User: A phenylalanine sits on a loop of my target, a MerR family transcriptional regulator from Actinomycetes, at a site it shares with several arginines. How does my 74-residue minibinder meet that surface?

Target: MQIGDVAERTSLSLRTIRHYEEVGLLPEAQRSPGGFRLYTEDAVTRLLLIKQMKPLDFTLEQMREILDVRQRLASPRCSDKTRAGLQATLEDYQRLADDKLTELRRKVEHAEAFAAHLREPLS

Starting binder: SEAEMRAIAERVVASLTPEQRQFLKDYFTGELKSPEARAAARALIREKLKELGVTDEELFGGWEDMVYEVVEEQ

The two are predicted to dock like this:
Amino acid sequence: MQIGDVAERTSLSLRTIRHYEEVGLLPEAQRSPGGFRLYTEDAVTRLLLIKQMKPLDFTLEQMREILDVRQRLASPRCSDKTRAGLQATLEDYQRLADDKLTELRRKVEHAEAFAAHLREPLS
Amino acid sequence: SEAEMRAIAERVVASLTPEQRQFLKDYFTGELKSPEARAAARALIREKLKELGVTDEELFGGWEDMVYEVVEEQ
């Protein structure tokens, strides 16, 4: 599929998709004979995961590693020894994501308290 | 060829008013928030391509990317 289809499916702008390709979060697109960039369903899945990670303030390097680990673990060619190392890395990121999610929940609680405060009558 | 497709995209961009160019720039960068505005931007690109004899809707997403590249370079 082409970048316009990817943008529509992911609700991302063309600039954002191109930027993620440039910084290495998304693999370099293949080209059609006419020179158009071609994207796969895997690219759409990867972009949707990046969208989920953005609110948790992962660094570019962390996002890249999370995506790489998940891809390598999905490969049928992954050896048992390599799989164990990748799984340990994924578990570390799972704990980090839980910590970031806890922090995000606390921010939501504070924001909700402020919103409720604004609805209280002045007197 | 890629060179021929690029030349068509350059003609599309050359045919835009300054206001239309900014409108497409806002589309490509995600600044158009309403679905109606985004559809209007895409319709503008389709219209300009049709004036140049390009009507293949299966390739439209590729043409959007090529037009974006030309707009970005200017």
């Amino acid at each position: 599929m082409q970048i316009g289809d990817v943008a529509e499916r992911t609700s991302l702008s063309l600039r954002t998709i191109r930027h993620y390709e440039e910084v290495g979060l998304l693999p370099e697109a293949q080209r059609s004979p006419g020179g158009f960039r071609l994207y796969t369903e895997d690219a759409v899945t990867r972009l949707l995961l990046i969208k989920q990670m953005k609110p948790l303030d992962f660094t570019l390097e962390q996002m890249r590693e999370i995506l790489d680990v998940r891809q390598r673990l999905a490969s049928p060619r992954c050896s048992d020894k390599t799989r164990a190392g990748l799984q340990a890395t994924l578990e570390d990121y799972q704990r980090l994501a839980d910590d970031k999610l806890t922090e995000l929940r606390r921010k939501v609680e504070h924001a909700e308290a402020f919103a409720a405060h604004l609805r209280e009558p002045l007197s | 060829s890629e060179a021929e497709m690029r030349a068509i995209a350059e003609r599309v961009v050359a045919s835009l008013t300054p206001e239309q160019r900014q409108f497409l720039k806002d589309y490509f960068t995600g600044e158009l928030k309403s679905p109606e505005a985004r559809a209007a931007a895409r319709a503008l690109i389709r219209e300009k391509l049709k004036e140049l004899g390009v009507t293949d809707e299966e390739l439209f997403g590729g043409w959007e990317d090529m037009v974006y590249e030309v707009v970005e370079e200017q």

Reply: The complexes are modelled and the binding outcomes predicted from them, so nothing here is measured. That phenylalanine, target Phe36, lies against binder Met5, Leu59, Trp63 and Met66. Binder Asp65 and Glu69 form salt bridges with target Arg18 and Arg37, while binder Phe28 and Tyr68 meet the helix carrying target Leu14 and Arg15. Each mutant is built on and compared with the baseline, meaning the best design so far.

User: Does the D65S mutant bind less well than the starting design?

Reply: Yes, it is predicted to bind less well, so Asp65 stays. On binder helix 5, the aspartate rests against target Ile3 and pairs with Arg18 and Arg37. Serine only grazes Ile3, and the missing negative charge probably explains the loss.

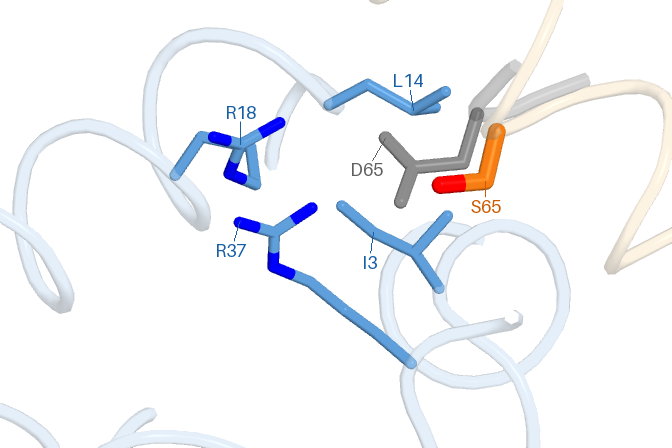
D65S beside target Ile3, Leu14, Arg18 and Arg37, with the old side chain gray, the new one orange and target residues blue. Throughout, dashed lines are the polar contacts of just the one model drawn; the text follows the consensus of the predictions, so the two can differ.

User: Relative to the baseline, is E2D+Y68K a tighter or a looser binder?

Reply: Far looser in the prediction, and it is dropped. Binder Tyr68, on helix 5, lies against target Leu14, Arg15 and Arg18, while Glu2 on helix 1 skims target Gly34 and Gly35. The mutant cannot be placed reliably. Lysine may be repelled by the arginines, but its effect is not isolated.

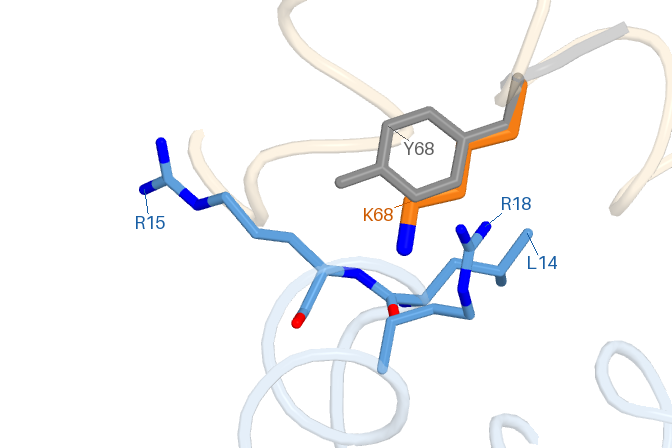
Y68K laid onto the earlier design's pose, with target Leu14, Arg15 and Arg18.

User: Rank E69D against the baseline: which binds more strongly?

Reply: The mutant is predicted to be stronger and becomes the baseline. The shorter acid on helix 5 keeps the salt bridge to target Arg18 but loses the one to Arg37 in this model. Binder Asp65 gains a backbone hydrogen bond to target Arg18, which suggests a closer fit around that arginine.

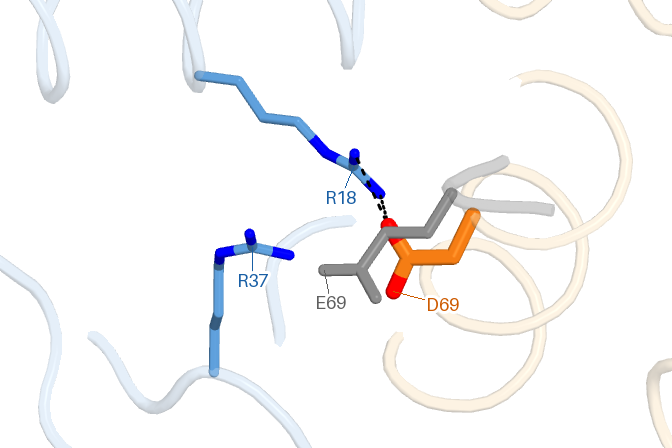
E69D with target Arg18 and Arg37.

User: Is E2Y+F28Y expected to increase affinity?

Reply: No, a large decrease is expected, and neither edit is kept. Binder position 2 loses its contact with target Gly35. On helix 2, the new Tyr28 reaches beyond target Leu14 to Arg15 and Arg18, while binder Tyr68 loses both arginines. The tyrosines may compete for space, though either edit could be responsible.

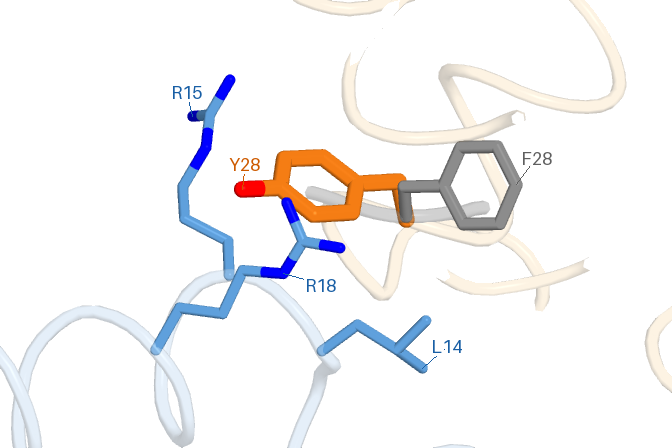
F28Y with target Leu14, Arg15 and Arg18.

User: Categorise Y68F: affinity-enhancing, affinity-reducing or affinity-neutral.

Reply: Affinity-reducing, as computed, so Tyr68 remains. Without its hydroxyl, the ring still covers target Leu14, Arg15 and Arg18. Binder Glu72 gains a salt bridge to target Arg15, and binder Arg42 loses one to target Glu8. The hydroxyl may suit these polar surroundings, but the contacts give no clear explanation.

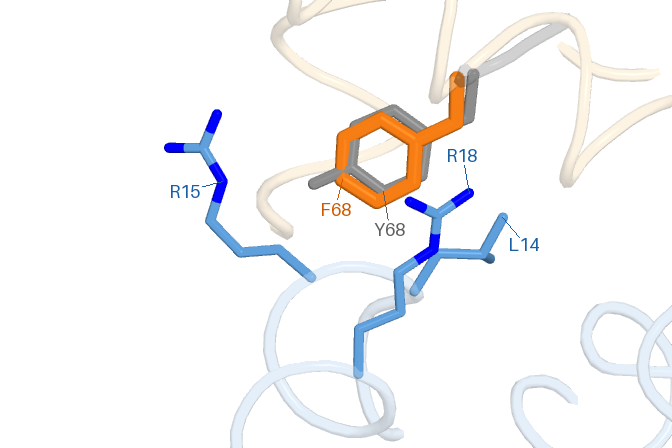
Y68F with target Leu14, Arg15 and Arg18.

User: Which direction does affinity move with E2I+F28V?

Reply: Sharply downward in the prediction, so the baseline stands. Binder Ile2 meets target Gly34 instead of Gly35, and binder Val28 still touches target Leu14, with backbone hydrogen bonds to Leu14 and Arg15. Elsewhere, binder Trp63 leaves target Phe36 and binder Asp65 loses its backbone bond to target Arg18. A smaller side chain at 28 might change how the binder sits, but the edits cannot be separated.

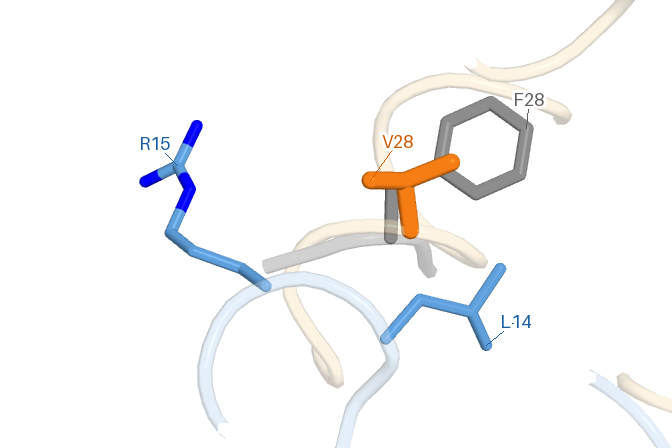
F28V with target Leu14 and Arg15.

User: Does K25Y+F60S bind less well than the baseline?

Reply: No, it is predicted to bind better, and both edits carry forward. On helix 2, Lys25 has no lasting contact, whereas tyrosine hydrogen-bonds to target Arg15 and removes a positive charge near it. Position 60, on helix 4, makes no stable contact either way. Binder Tyr27 gains target Leu14, and binder Arg38 takes over target Glu8 from binder Arg42. The new tyrosine is a plausible cause, though Ser60 may contribute.

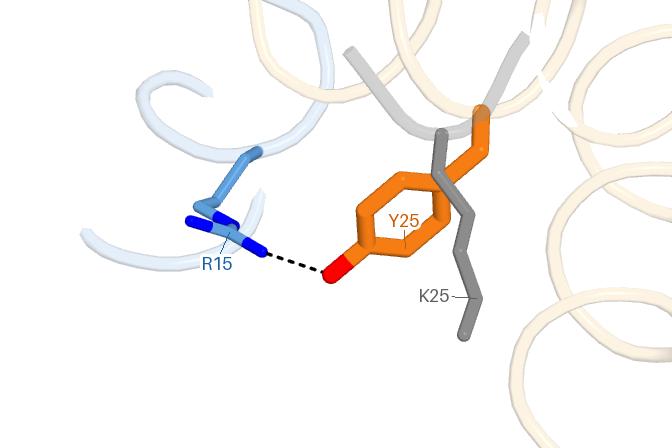
K25Y with target Arg15.

User: Is E64Q tighter or looser than the baseline?

Reply: Looser, as modelled, so Glu64 stays. This helix 5 glutamate lies against target Gln2, bonds to it through its own backbone, and also hydrogen-bonds to the backbone of target Gly4. Glutamine merely brushes target Gly4 and Leu14. A carboxylate is probably the better partner for an exposed backbone amide near the start of a helix.

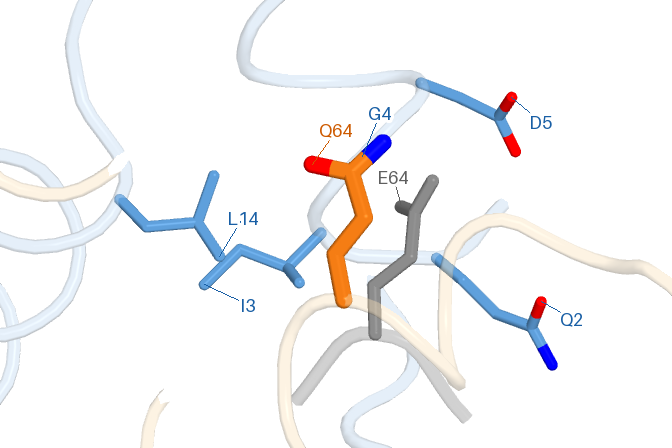
E64Q with target Gln2, Ile3, Gly4, Asp5 and Leu14.

User: Which binds more strongly, T29L or the baseline?

Reply: Neither; their predicted binding is about equal, and Thr29 is retained. Both side chains rest on target Arg15 from helix 2, so the extra hydrophobic bulk seems tolerated without adding anything useful.

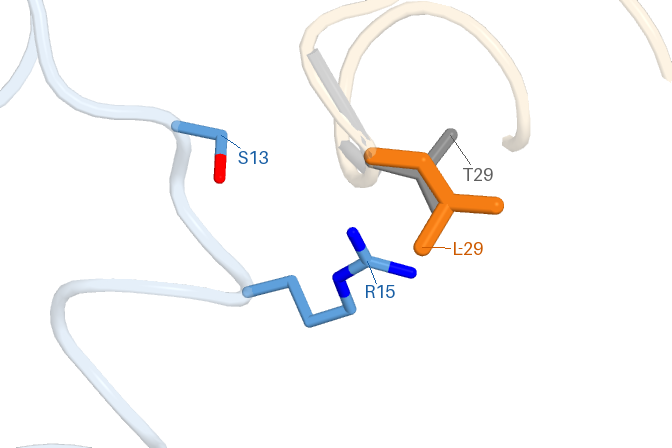
T29L with target Ser13 and Arg15.

User: Should Y25E+W63V increase affinity?

Reply: No, a large drop is expected, and the pair is discarded. Binder Glu25 lacks the tyrosine's hydrogen bond to target Arg15, and Val63 on helix 5 no longer reaches target Phe36. The binder shifts, and its Met5 also leaves Phe36. Losing either aromatic side chain could be costly.

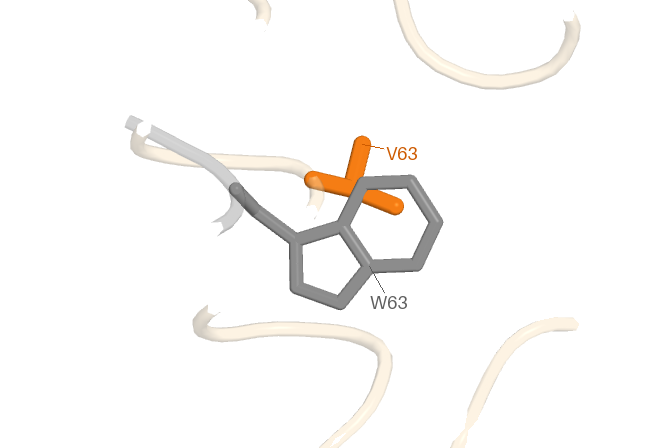
W63V, with the old binder laid onto the new pose.

User: Is Y27W+R38N affinity-enhancing, reducing or neutral?

Reply: Reducing, by prediction, so the baseline holds. Tryptophan on helix 2 touches target Leu14 as tyrosine does. On helix 3, Asn38 still meets target Glu8 but cannot form arginine's salt bridge, and binder Arg42 pairs with Glu8 instead. The lost charge may matter, although the larger ring could too.

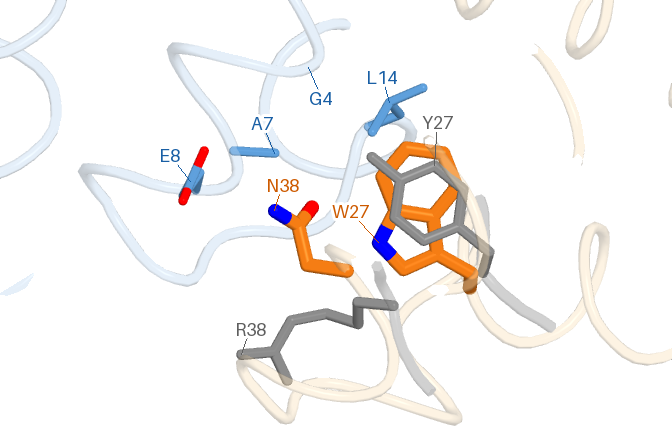
Y27W+R38N with target Gly4, Ala7, Glu8 and Leu14.

User: Which way does affinity go with R42Q+M66L?

Reply: Downward, as computed, and neither edit is kept. In this baseline, binder Arg42 on helix 3 lies on target Gly4 and pairs with Asp5, while glutamine holds no contact. Leu66 on helix 5 preserves methionine's contact with target Phe36. That points toward the lost salt bridge without proving it responsible.

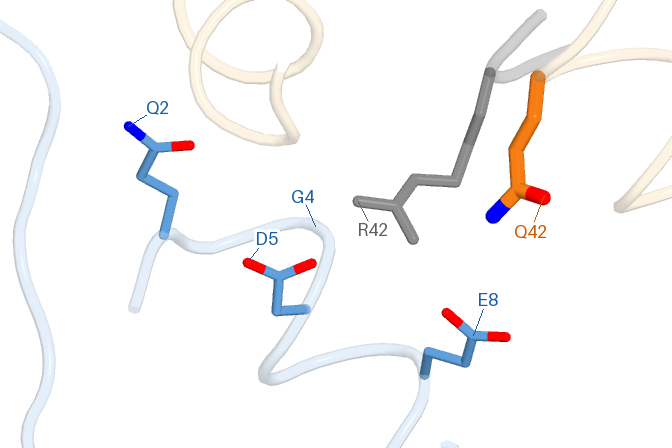
R42Q with target Gln2, Gly4, Asp5 and Glu8.

User: Does G61L bind less well than the baseline?

Reply: No, better binding is predicted, making this the new baseline. The glycine, in the loop between binder helices 4 and 5, hardly reaches the target. Leucine settles against target Phe36, and the backbones of binder Leu61 and Leu59 hydrogen-bond to target Gln2. Covering the aromatic ring with a hydrophobic side chain may also steady the loop.

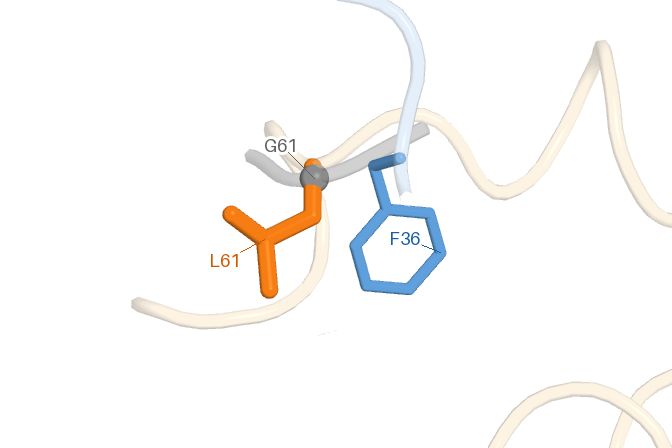
G61L with target Phe36.

User: Is S1F+R42H a tighter or a looser binder?

Reply: Much looser in the model, so it is set aside. Phe1, at the binder's amino terminus, picks up target Gly34. The shorter, mostly neutral His42 loses target Gly4 and the salt bridge to Asp5, and binder Leu59 and Glu64 lose their backbone bonds to target Gln2. This again suggests Arg42 is useful, though again it is not changed alone.

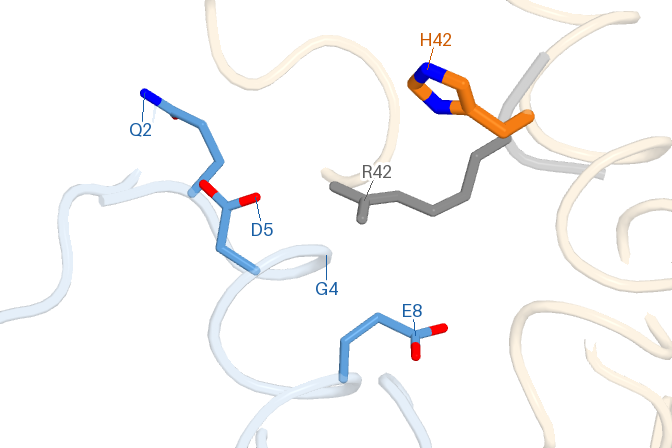
R42H with target Gln2, Gly4, Asp5 and Glu8.

User: Rank D65V against the baseline: which is stronger?

Reply: The baseline, by a wide predicted margin, so Asp65 stays. The aspartate touches target Ile3 and bridges Arg18 and Arg37, whereas the valine mutant has no dependable bound arrangement. Taken with serine, this suggests that neither a small polar group nor a hydrophobic one replaces the charge.

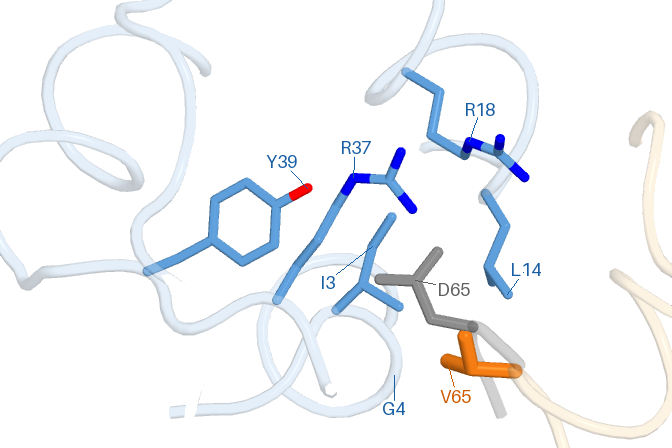
D65V with target Ile3, Gly4, Leu14, Arg18, Arg37 and Tyr39.

User: Is G30L expected to raise affinity?

Reply: No, a steep fall is expected, and Gly30 remains. Either residue only grazes target Ser13 from the loop after binder helix 2. However, binder Glu31 moves onto target Leu12 and Ser13, while binder Tyr27, Arg38 and Arg42 lose interactions with target Leu14, Glu8 and Gly4, respectively. Glycine may permit a backbone turn that leucine distorts.

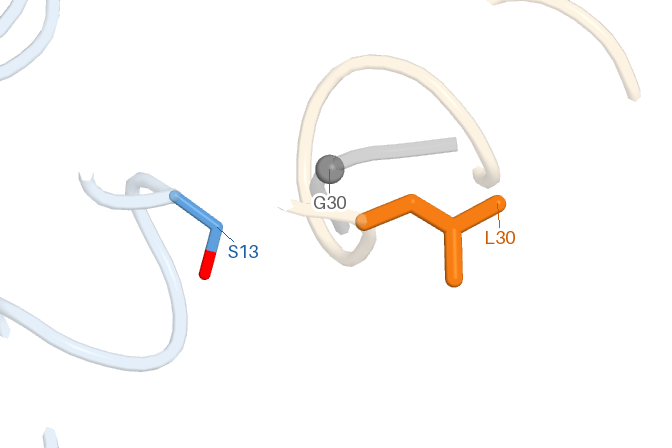
G30L with target Ser13.

User: Categorise E2V+E64I: enhancing, reducing or neutral.

Reply: Strongly affinity-reducing in the prediction, so it is not adopted. Binder Val2 trades target Gly35 for Gly34. Binder Ile64 loses the hydrogen bonds to target Gln2 and Gly4, and binder Arg42 swings from target Asp5 to Glu8. A nonpolar side chain cannot accept a hydrogen bond, which may explain the fall, though Val2 could share responsibility.

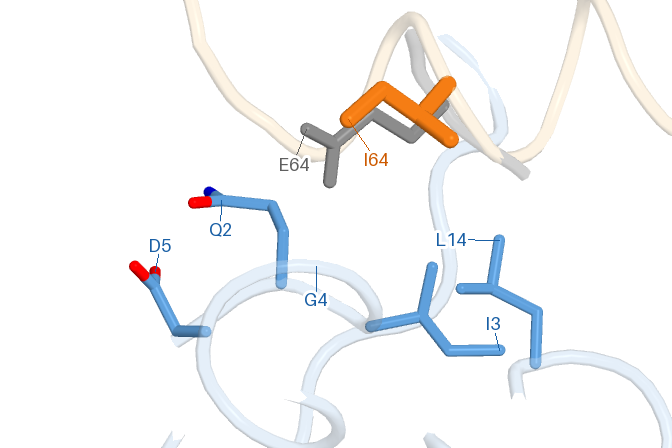
E64I with target Gln2, Ile3, Gly4, Asp5 and Leu14.

User: Where does affinity move with Y27L+W63L?

Reply: Far downward, as modelled, leaving the baseline unchanged. Binder Tyr27 normally rests on target Leu14 and binder Trp63 on target Phe36, but the mutant's placement is too uncertain to read contacts from. Leucine is hydrophobic too, so one or both positions may need the breadth of a ring.

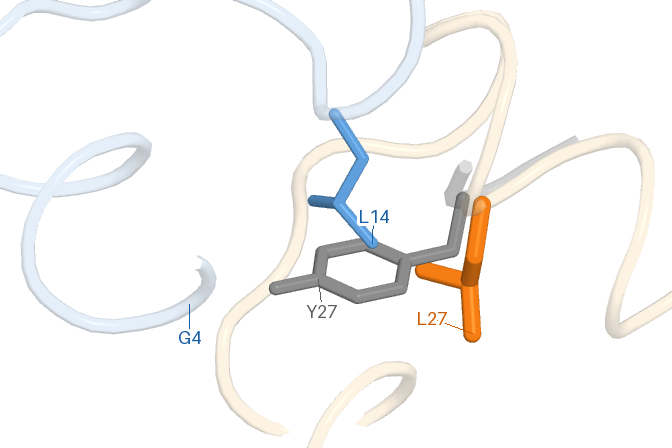
Y27L with target Gly4 and Leu14.

User: Does E64V+D69E bind less well than the baseline?

Reply: Yes, far less well by prediction, and it is dropped. Binder Val64 touches target Leu14 but gives up Gln2 and Gly4, while binder Arg42 loses target Asp5. At binder position 69, both acids pair with target Arg18 and Arg37 in these models. Both edits may hurt, since one removes the carboxylate at 64 and the other reverses an earlier gain.

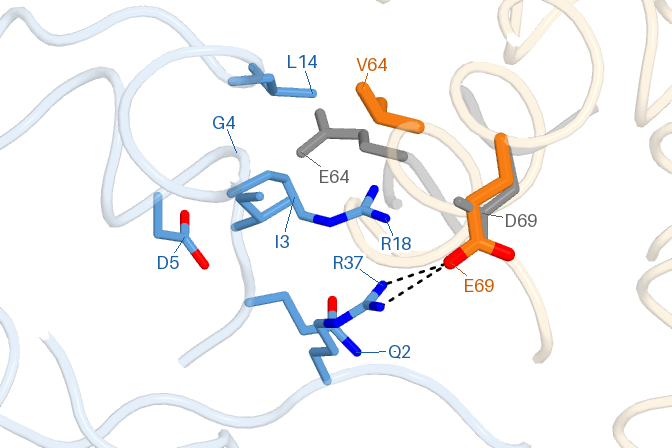
E64V+D69E with target Gln2, Gly4, Asp5, Leu14, Arg18 and Arg37.

User: Which design is best overall?

Reply: The one carrying K25Y+F60S+G61L+E69D. It is predicted to bind far better than the start, and its interface is modelled with confidence.

Final binder: SEAEMRAIAERVVASLTPEQRQFLYDYFTGELKSPEARAAARALIREKLKELGVTDEELSLGWEDMVYDVVEEQ

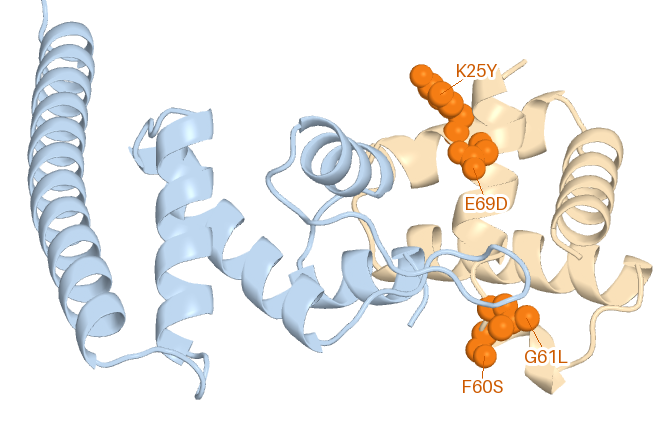
The whole final complex, with the target pale blue, the binder pale orange and side chains that differ from the start as orange spheres.

User: What does this target want from a binder?

Reply: The predictions favor acids along binder helix 5: Asp65 and the short Asp69 facing target Arg18 and Arg37, and Glu64 reaching target Gln2 and the Gly4 backbone. They also favor hydrophobic cover for target Phe36, where binder Leu61 joins Met5, Trp63 and Met66. Against target Leu14, Arg15 and Arg18, binder position 68 does better with tyrosine than phenylalanine.

Paired edits give less certain support for binder Trp63, for the aromatic Tyr25, Tyr27 and Phe28 around target Leu14 and Arg15, and for binder Arg38 and Arg42 opposite target Glu8 and Asp5. Binder position 29 accepts threonine or leucine.

The models argue against neutralising binder Glu64 or Asp65, shrinking the interface aromatics and, more tentatively, placing lysine among the target's arginines. Each loop glycine needs its own judgement: leucine is favored at binder position 61, where it reaches target Phe36, while position 30, where leucine gains no contact of its own, is better left as glycine.